Q: What is the target, and where does the binder sit?

A: It is a DUF6916 family protein from Pokkaliibacter. The binder, an antibody Fv, covers a site made mostly of strands, with some helix and loop. All structures and binding outcomes here are computed, not measured.

Q: The target sequence is: MTIPVDLSIVSHEDFHKVLGNTFVVENTGIECTLTSVSARKPHPDLPRTPFSLTFTSNSKAILPQGTYHLINPDLPDLSIFIVPIKEEQTGIVYQAVFN

The starting binder is: VH: DVQLQESGPSLVKPSQTLSLTCSVTGDSVTSDEWSWIRKFPGNRLEYMGYVDLDGDTDYNPSLKSRISITRDTSKNQYYLDLNSVTTEDTATYYCANGQGQYWGQGTLVTVSA VL: DIVLTQSPATLSVTPGNSVSLSCRASQSINEGLHWYQQKSHESPRLLIKFTNKLESGIPSRFSGSGSGTDFTLSINSVETEDFGMYFCQQVYEEPRTFGGGTKLEIK

Co-folded model of the target and the binder:
Amino acid sequence: MTIPVDLSIVSHEDFHKVLGNTFVVENTGIECTLTSVSARKPHPDLPRTPFSLTFTSNSKAILPQGTYHLINPDLPDLSIFIVPIKEEQTGIVYQAVFN
Amino acid sequence: DVQLQESGPSLVKPSQTLSLTCSVTGDSVTSDEWSWIRKFPGNRLEYMGYVDLDGDTDYNPSLKSRISITRDTSKNQYYLDLNSVTTEDTATYYCANGQGQYWGQGTLVTVSA
Amino acid sequence: DIVLTQSPATLSVTPGNSVSLSCRASQSINEGLHWYQQKSHESPRLLIKFTNKLESGIPSRFSGSGSGTDFTLSINSVETEDFGMYFCQQVYEEPRTFGGGTKLEIK
């Protein structure tokens, strides 16, 4: 039995530590690289600084937008909502947004 | 496929604002991070800053408040404004996407009286 | 700012031989290093992302290795089109910074 991870407790700094690392998208056969971590400007009324991530896959297969279990050994297992935002020559760029 | 092209003046006088345009084709200016980089005489490269997918910017502290990077989604362009230039701002200016996969051809801007 | 030191400044090589170019960071940047080639009168060309990920369309004779502070770009069996400038770039911490470059020239 897997304990759900509360995405409200992760920050852009957690992902910064694994920038450039490979994530496995569970049950898809697709791997992707965390290619950017972009923090927005902090706002004193927000519980955390908003940020966005891009993941770039090595496959031209397009995952429909949705929530996927992204696995990296240096992070707890996370269920992240990702959206395909563009096609590159060898893969697809996905965005995840955390408010 | 994706192509970037810089345009703007090649000669700017000291104390004026250097303004450059990057025209993007083959991709949307809202679908990537878009950067300005410059190369000084003597082969030194400086990363100037970027505008991200959400329209937020991050600037090299060495440029402080002199720099502004903006975008226009209807024209699919993004811009560099560098205020109060000096001869030390003479360089070849490049636009590029954030991952460095696509670059414009570069435009030499000379700052001279 | 993170300083990247590239060595040697100039490397002379006969086509067909293999070379290694060094980039050293002033602090750990994990895997956050890219490599570019720039030939005369051309724009930079991305070769390697994140230490060892070969960019699409780049010949497999190029490879990258290292981690932390010490990074290497390797070119197996240098070809005549490989001569030019090579720059490393760290993308770990803002502002992103470039190394001073290594000139690869024919011996």
């Amino acid at each position: 039995m897997t304990i759900p991870v509360d995405l409200s407790i992760v920050s852009h700094e957690d992902f910064h530590k694994v920038l450039g690392n490979t994530f496995v998208v569970e049950n898809t056969g697709i791997e992707c690289t965390l290619t950017s971590v972009s923090a927005r400007k902090p706002h004193p009324d927000l519980p955390r600084t908003p940020f966005s991530l891009t993941f770039t896959s090595n496959s031209k297969a397009i995952l429909p937008q949705g929530t996927y279990h992204l696995i990296n050994p240096d992070l707890p297992d996370l269920s992240i909502f990702i959206v395909p935002i563009k096609e590159e020559q060898t893969g697809i760029v996905y965005q995840a947004v955390f408010n | 496929d994706v192509q970037l092209q810089e345009s703007g003046p090649s000669l700017v006088k000291p104390s004026q604002t250097l303004s450059l345009t990057c025209s993007v084709t083959g991709d949307s200016v809202t679908s990537d991070e878009w950067s300005w980089i410059r190369k000084f005489p003597g082969n030194r490269l400086e990363y100037m800053g970027y505008v991200d997918l959400d329209g937020d910017t991050d600037y090299n502290p060495s440029l402080k408040s002199r720099i502004s990077i903006t975008r226009d989604t209807s024209k699919n362009q993004y811009y560099l404004d560098l205020n109060s230039v000096t001869t030390e701002d003479t360089a070849t200016y490049y636009c590029a996407n954030g991952q460095g996969q696509y670059w414009g051809q570069g435009t030499l801007v000379t700052v001279s009286a | 700012d993170i300083v990247l030191t590239q060595s040697p400044a100039t490397l002379s090589v006969t086509p067909g031989n293999s070379v290694s170019l060094s980039c050293r960071a002033s602090q750990s940047i994990n895997e956050g290093l890219h490599w570019y080639q720039q030939k005369s009168h051309e724009s930079p060309r991305l070769l390697i992302k994140f230490t060892n990920k070969l960019e699409s369309g780049i010949p497999s004779r190029f490879s990258g290795s290292g981690s932390g502070t010490d990074f290497t770009l390797s070119i197996n069996s240098v070809e005549t089109e490989d001569f030019g400038m090579y720059f490393c770039q760290q993308v770990y911490e803002e502002p992103r910074t470039f190394g001073g470059g290594t000139k690869l020239e024919i011996k």

Numbering runs sequentially along each chain. The first variant makes heavy-chain Gln99Tyr and Gln101Leu and light-chain Phe50His. The glutamines hydrogen-bond to the target's Thr35 backbone and Glu88 respectively, while the phenylalanine rests on target Leu19, Gly20, Thr33 and Thr35. Do these swaps weaken binding?

A: Yes, predicted binding is far weaker, so the starting design stays. No reliable pose emerges to show which swap is responsible.

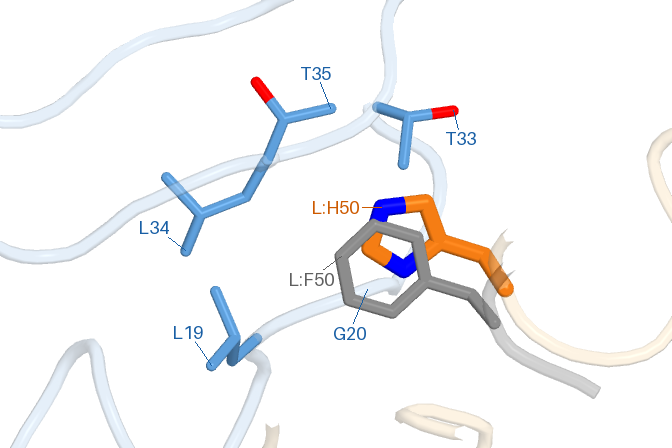
Light-chain Phe50His near target Leu19 and Thr35, with the old side chain gray, the new orange and target residues blue. Only one of the repeated predictions is pictured each time, with dashes for its possible hydrogen bonds; the text counts only contacts that most of the models share.

Q: Heavy-chain Gln99 bonds to target Thr35, and light-chain Lys53 to the backbone of target Gly20. Characterise the outcome of Gln99Leu with Lys53His.

A: Greatly impaired predicted binding, so neither is kept. The pose is uncertain, though losing those bonds could contribute.

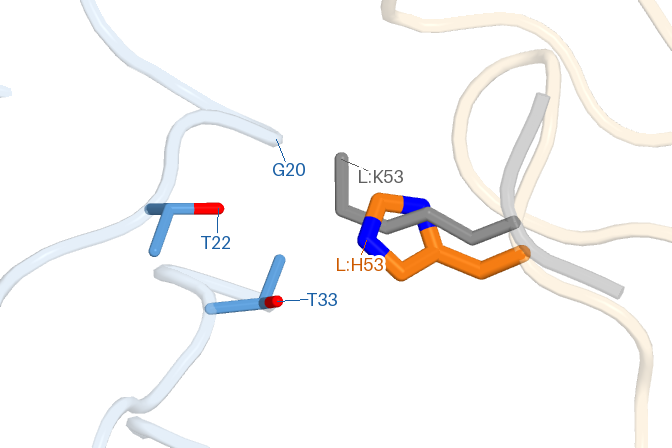
Light-chain Lys53His beside target Gly20, Thr22 and Thr33.

Q: Heavy-chain Ser31 grazes target Ile85 and Lys86, and light-chain Glu31 grazes target Asn21. With Ser31Thr and Glu31Lys, is binding tighter or looser?

A: Tighter, as modelled, making this the best design so far. The threonine lies against Lys86, perhaps helped by its extra methyl. The new lysine still only grazes Asn21, while light-chain Lys53 gains a hydrogen bond to target Thr22. Either swap could be responsible.

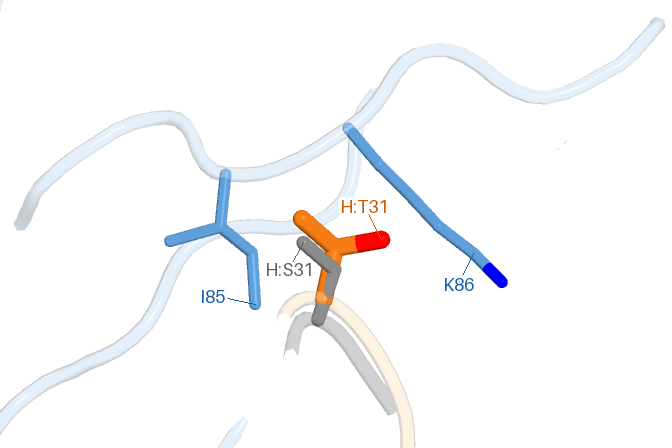
Heavy-chain Ser31Thr beside target Ile85 and Lys86.

Q: Light-chain Asn30 bonds to the target's Lys17 backbone, and light-chain Tyr92 leans on target His16. Do Asn30Thr and Tyr92Trp weaken binding?

A: No, predicted binding is about unchanged, and neither is kept. Threonine loses steady contact, while tryptophan retains a backbone hydrogen bond to His16 and reaches Lys17, possibly compensating.

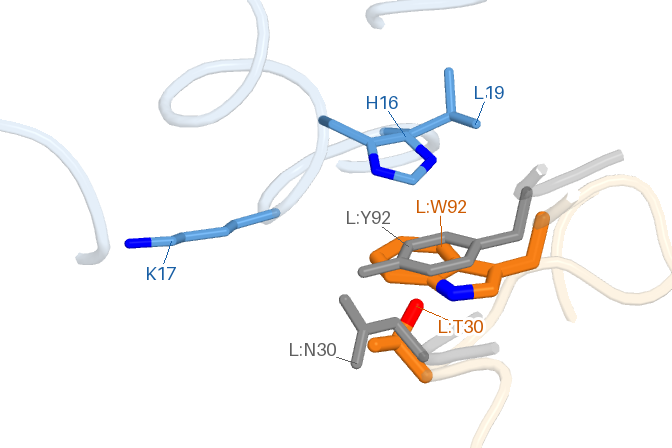
Light-chain Tyr92Trp and Asn30Thr beside target His16, Lys17 and Leu19.

Q: Heavy-chain Asp54 and Asp56 form salt bridges with target Arg40, and light-chain Phe50 covers the patch around target Leu19. Characterise Asp54Glu, Asp56Leu and Phe50Leu together.

A: Predicted binding is greatly impaired, so all are dropped. Glu54 keeps its bridge, but Leu56 offers only packing. Leu50 loses target Leu19 and Thr33, and heavy-chain Gln99 loses its hydrogen bond. Leucine may be too small to replace the ring, though that swap is not isolated.

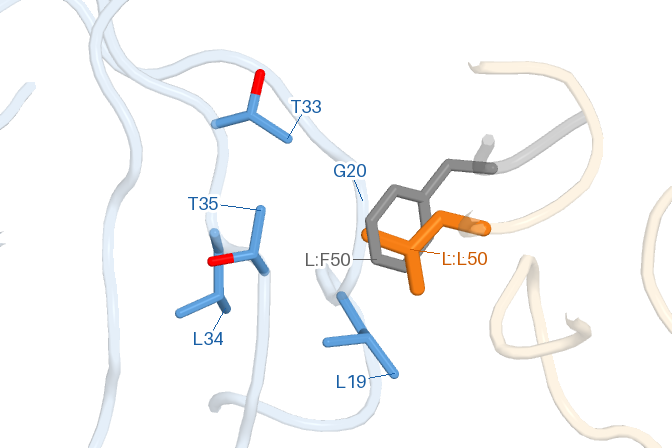
Light-chain Phe50Leu beside target Leu19, Gly20, Thr33 and Thr35.

Q: Light-chain Asn30 and Tyr92 bond to target Lys17 and His16, and light-chain Val91 skims target Leu19. Do Asn30Tyr, Val91Leu and Tyr92Ser tighten or loosen binding?

A: They are predicted to tighten it, and all carry forward. Tyr30 lies against Lys17, while Leu91 and Ser92 make little contact. Heavy-chain Asp52 gains a hydrogen bond to target Ser38, and heavy-chain Gln101 loses its bond to target Glu88. A ring against lysine's hydrocarbon stem may help outweigh the losses.

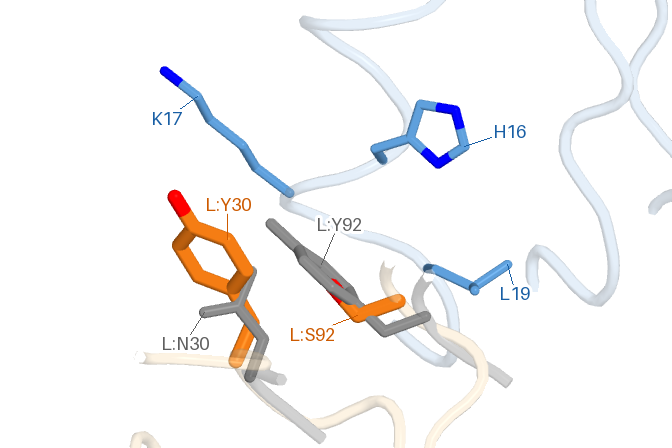
Light-chain Tyr92Ser and Asn30Tyr beside target His16, Lys17 and Leu19.

Q: Heavy-chain Gln99 both bonds to and rests on target Thr35, while light-chain Ser92 hardly reaches target His16. Do Gln99Asn and Ser92Tyr weaken binding?

A: No, predicted binding is stronger, and this becomes the best design so far. The shorter Asn99 keeps the backbone bond without the packing. Tyr92 regains its bond to His16 and covers both it and target Lys17, a plausible source of the gain, though Asn99 may contribute.

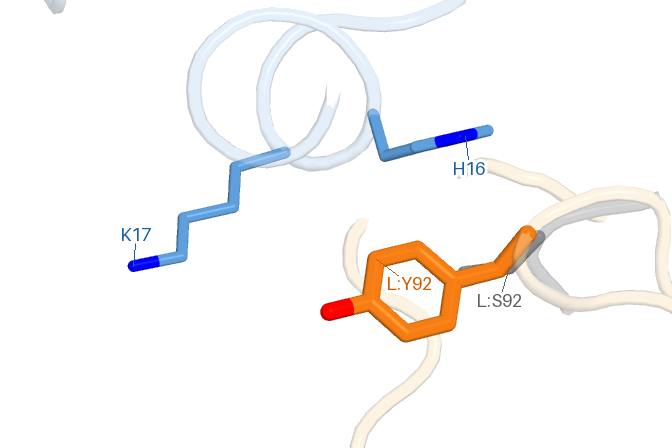
Light-chain Ser92Tyr beside target His16 and Lys17.

Q: Heavy-chain Tyr50 and Thr57 brush target Ser38 and Lys41 respectively, and light-chain Tyr30 rests on target Lys17. Characterise Tyr50Phe, Thr57Gln and Tyr30Ser.

A: Greatly impaired predicted binding, so none is kept. Phe50 and Gln57 make no lasting contact, Ser30 scarcely reaches Lys17, and heavy-chain Thr31 and Asp52 lose hydrogen bonds. The lost ring packing is one likely contributor.

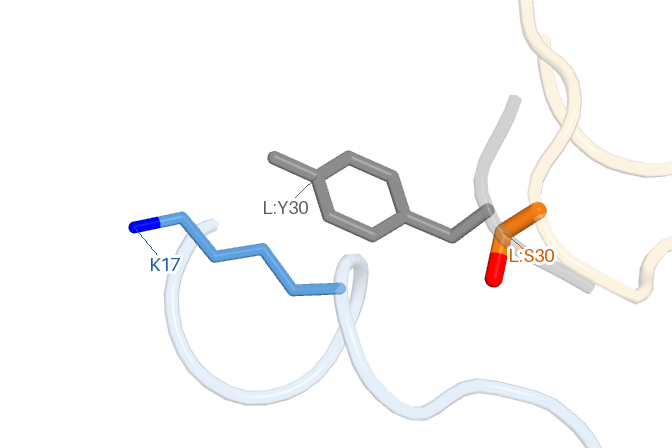
Light-chain Tyr30Ser beside target Lys17.

Q: Heavy-chain Leu53 skims target Thr54, Ile85 and Gln95, and heavy-chain Asp54 pairs with target Arg40. Is binding tighter or looser with Leu53Ser and Asp54Tyr?

A: Looser, as modelled, so both are dropped. Ser53 only brushes Gln95. Tyr54 lies against target Arg40 and Ser52, but that packing may not repay the lost salt bridge and nearby hydrogen bonds.

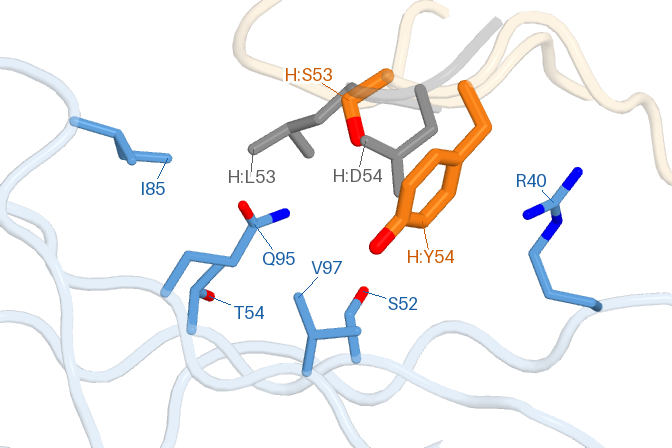
Heavy-chain Asp54Tyr and Leu53Ser beside target Arg40, Ser52 and Gln95.

Q: Heavy-chain Thr31 bonds through its backbone to target Lys86, and light-chain Tyr30 covers target Lys17. Do Thr31Ile and Tyr30Val weaken binding?

A: Yes, predicted binding is far weaker, and neither stays. Ile31 touches Lys86 without the bond, Val30 hardly reaches Lys17, and heavy-chain Asn99 loses its bond to target Thr35. These losses probably add up.

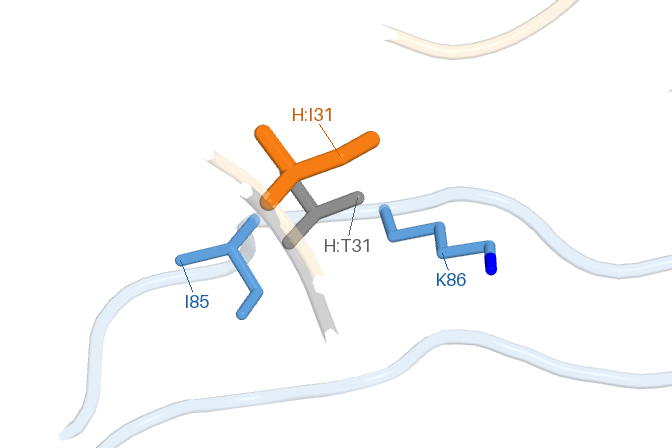
Heavy-chain Thr31Ile beside target Ile85 and Lys86.

Q: Heavy-chain Tyr50 brushes target Ser38, and light-chain Tyr92 covers target His16 and Lys17. Characterise Tyr50Leu with Tyr92Asn.

A: Essentially unchanged predicted binding, so the best design so far stands. Leu50 loses contact, and Asn92 keeps only the backbone bond to His16. New contacts, including a hydrogen bond from heavy-chain Glu33 to Ser38, may offset the lost packing.

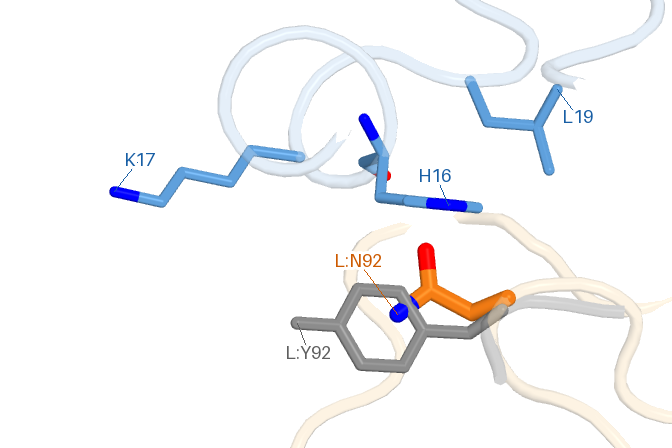
Light-chain Tyr92Asn beside target His16, Lys17 and Leu19.

Q: Light-chain Lys31 grazes target Leu19 and Asn21, and light-chain Tyr92 sits on target His16 and Lys17. Do Lys31Phe and Tyr92Gln tighten or loosen binding?

A: Predicted binding is far looser, so both are dropped. Without a dependable pose, contacts cannot explain why.

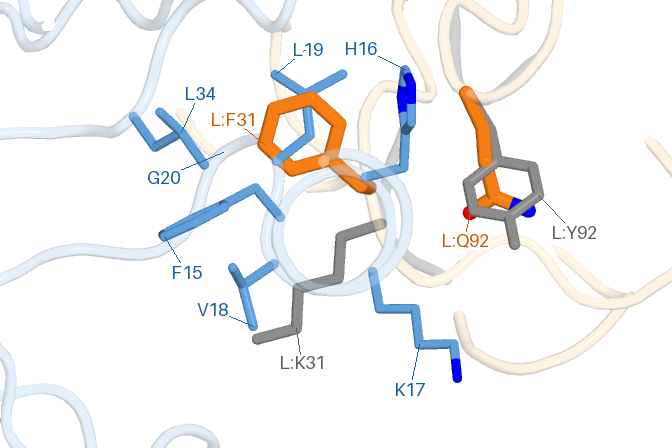
Light-chain Lys31Phe and Tyr92Gln, overlaid on the earlier design's pose, near target His16, Lys17 and Leu19.

Q: Heavy-chain Thr31 bonds to target Lys86, and heavy-chain Asp56 pairs with target Arg40. Do Thr31Tyr and Asp56Tyr weaken binding?

A: No, predicted binding is about the same, and neither is adopted. Tyr31 lies on target Ile85 and Lys86, Tyr56 lies on Arg40, and heavy-chain Asp54 gains a hydrogen bond to target Gln95. These contacts may replace the lost polar ones.

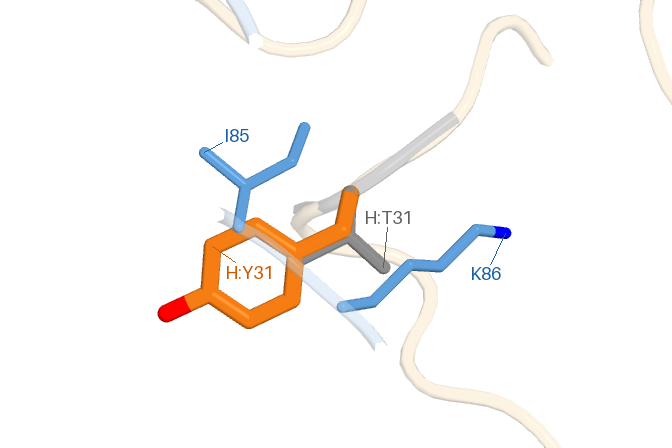
Heavy-chain Thr31Tyr beside target Ile85 and Lys86.

Q: Heavy-chain Glu33 skims target Ser36, Val37 and Ser38, while light-chain Ile29 has no lasting target contact. Characterise Glu33Tyr with Ile29Glu.

A: Greatly impaired predicted binding, and neither is kept. No trustworthy pose emerges. Tyrosine might crowd the target strand, or glutamate might unsettle its own loop.

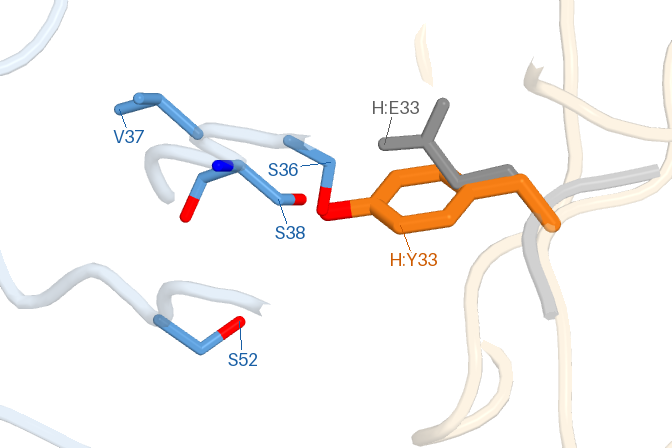
Heavy-chain Glu33Tyr, overlaid on the earlier design's pose, near target Ser36, Val37 and Ser38.

Q: Heavy-chain Glu33 skims that same strand, and heavy-chain Asn99 bonds to the target's Thr35 backbone. Is binding tighter or looser with Glu33Asn and Asn99Ile?

A: Looser, as modelled, so both are dropped. Asn33 just brushes target Ser36. Ile99 touches Thr35, but its side chain cannot hydrogen-bond, which may explain the decline.

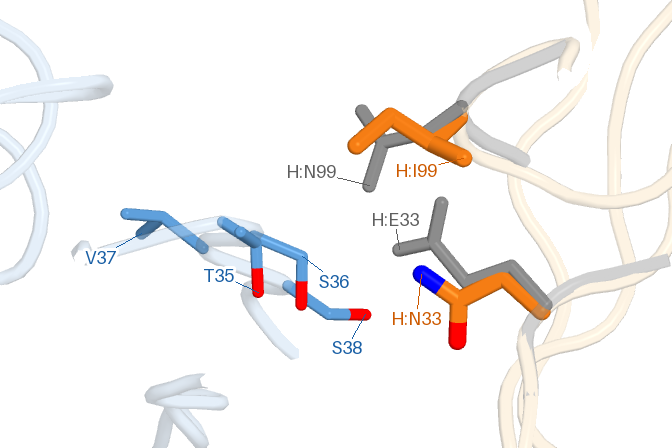
Heavy-chain Glu33Asn and Asn99Ile beside target Thr35 through Ser38.

Q: Heavy-chain Asp54 pairs with target Arg40, light-chain Tyr30 covers target Lys17, and light-chain Lys53 bonds to target Thr22. Do Asp54Asn, Tyr30Val and Lys53Met weaken binding?

A: Yes, predicted binding is far weaker, and none stays. Asn54 touches Arg40 and Met53 touches target Thr33, but the salt bridge, ring packing and hydrogen bond are gone, probably at a combined cost.

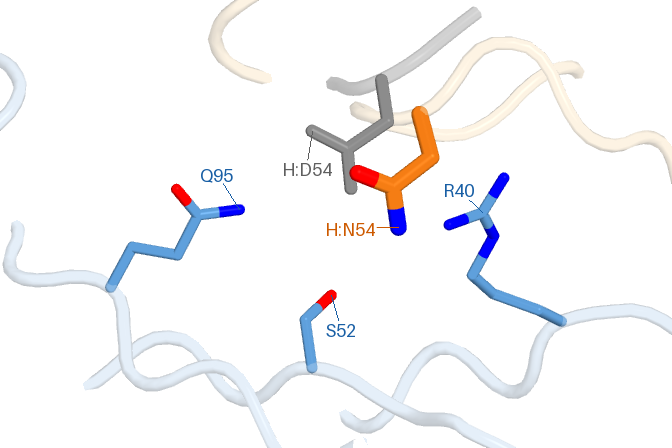
Heavy-chain Asp54Asn beside target Arg40, Ser52 and Gln95.

Q: Which design is best overall?

A: The one with heavy-chain Ser31Thr and Gln99Asn and light-chain Asn30Tyr, Glu31Lys and Val91Leu. It is predicted to bind far better than the start, with a confidently modelled interface.

Its sequence is: VH: DVQLQESGPSLVKPSQTLSLTCSVTGDSVTTDEWSWIRKFPGNRLEYMGYVDLDGDTDYNPSLKSRISITRDTSKNQYYLDLNSVTTEDTATYYCANGNGQYWGQGTLVTVSA VL: DIVLTQSPATLSVTPGNSVSLSCRASQSIYKGLHWYQQKSHESPRLLIKFTNKLESGIPSRFSGSGSGTDFTLSINSVETEDFGMYFCQQLYEEPRTFGGGTKLEIK

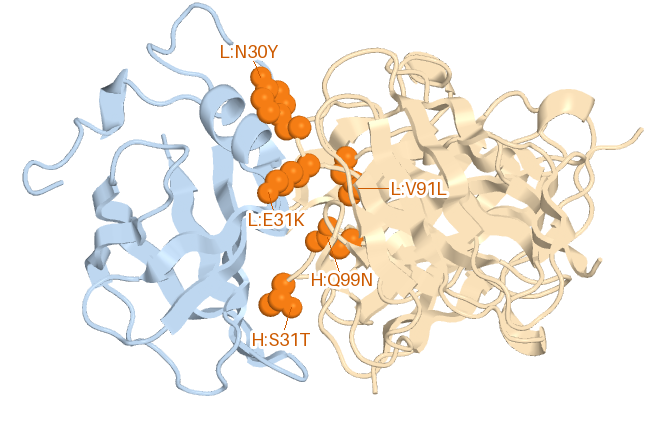
The final complex, with the target pale blue, the binder pale orange and side chains that differ from the start as orange spheres.

Q: What does this target want from a binder?

A: The predictions favor acidic side chains facing its basic ones: heavy-chain Asp27 and Asp32 at target Lys86, and heavy-chain Asp52, Asp54 and Asp56 at target Arg40. They also favor heavy-chain Thr31 against Lys86 and an amide at heavy-chain 99 bonding to the target's Thr35 backbone.

On the light chain, they favor aromatic rings at 30, 50 and 92, covering target Lys17, the Leu19 patch and His16 respectively, plus Lys53 bonding to target Thr22.

Light-chain 92 and heavy-chain 31 and 56 tolerate some alternatives. The predictions disfavor shrinking light-chain Tyr30 or Phe50, removing the charge of heavy-chain Asp54 or Glu33, and making heavy-chain 99 hydrophobic. Since every variant combines swaps, each preference remains an inference.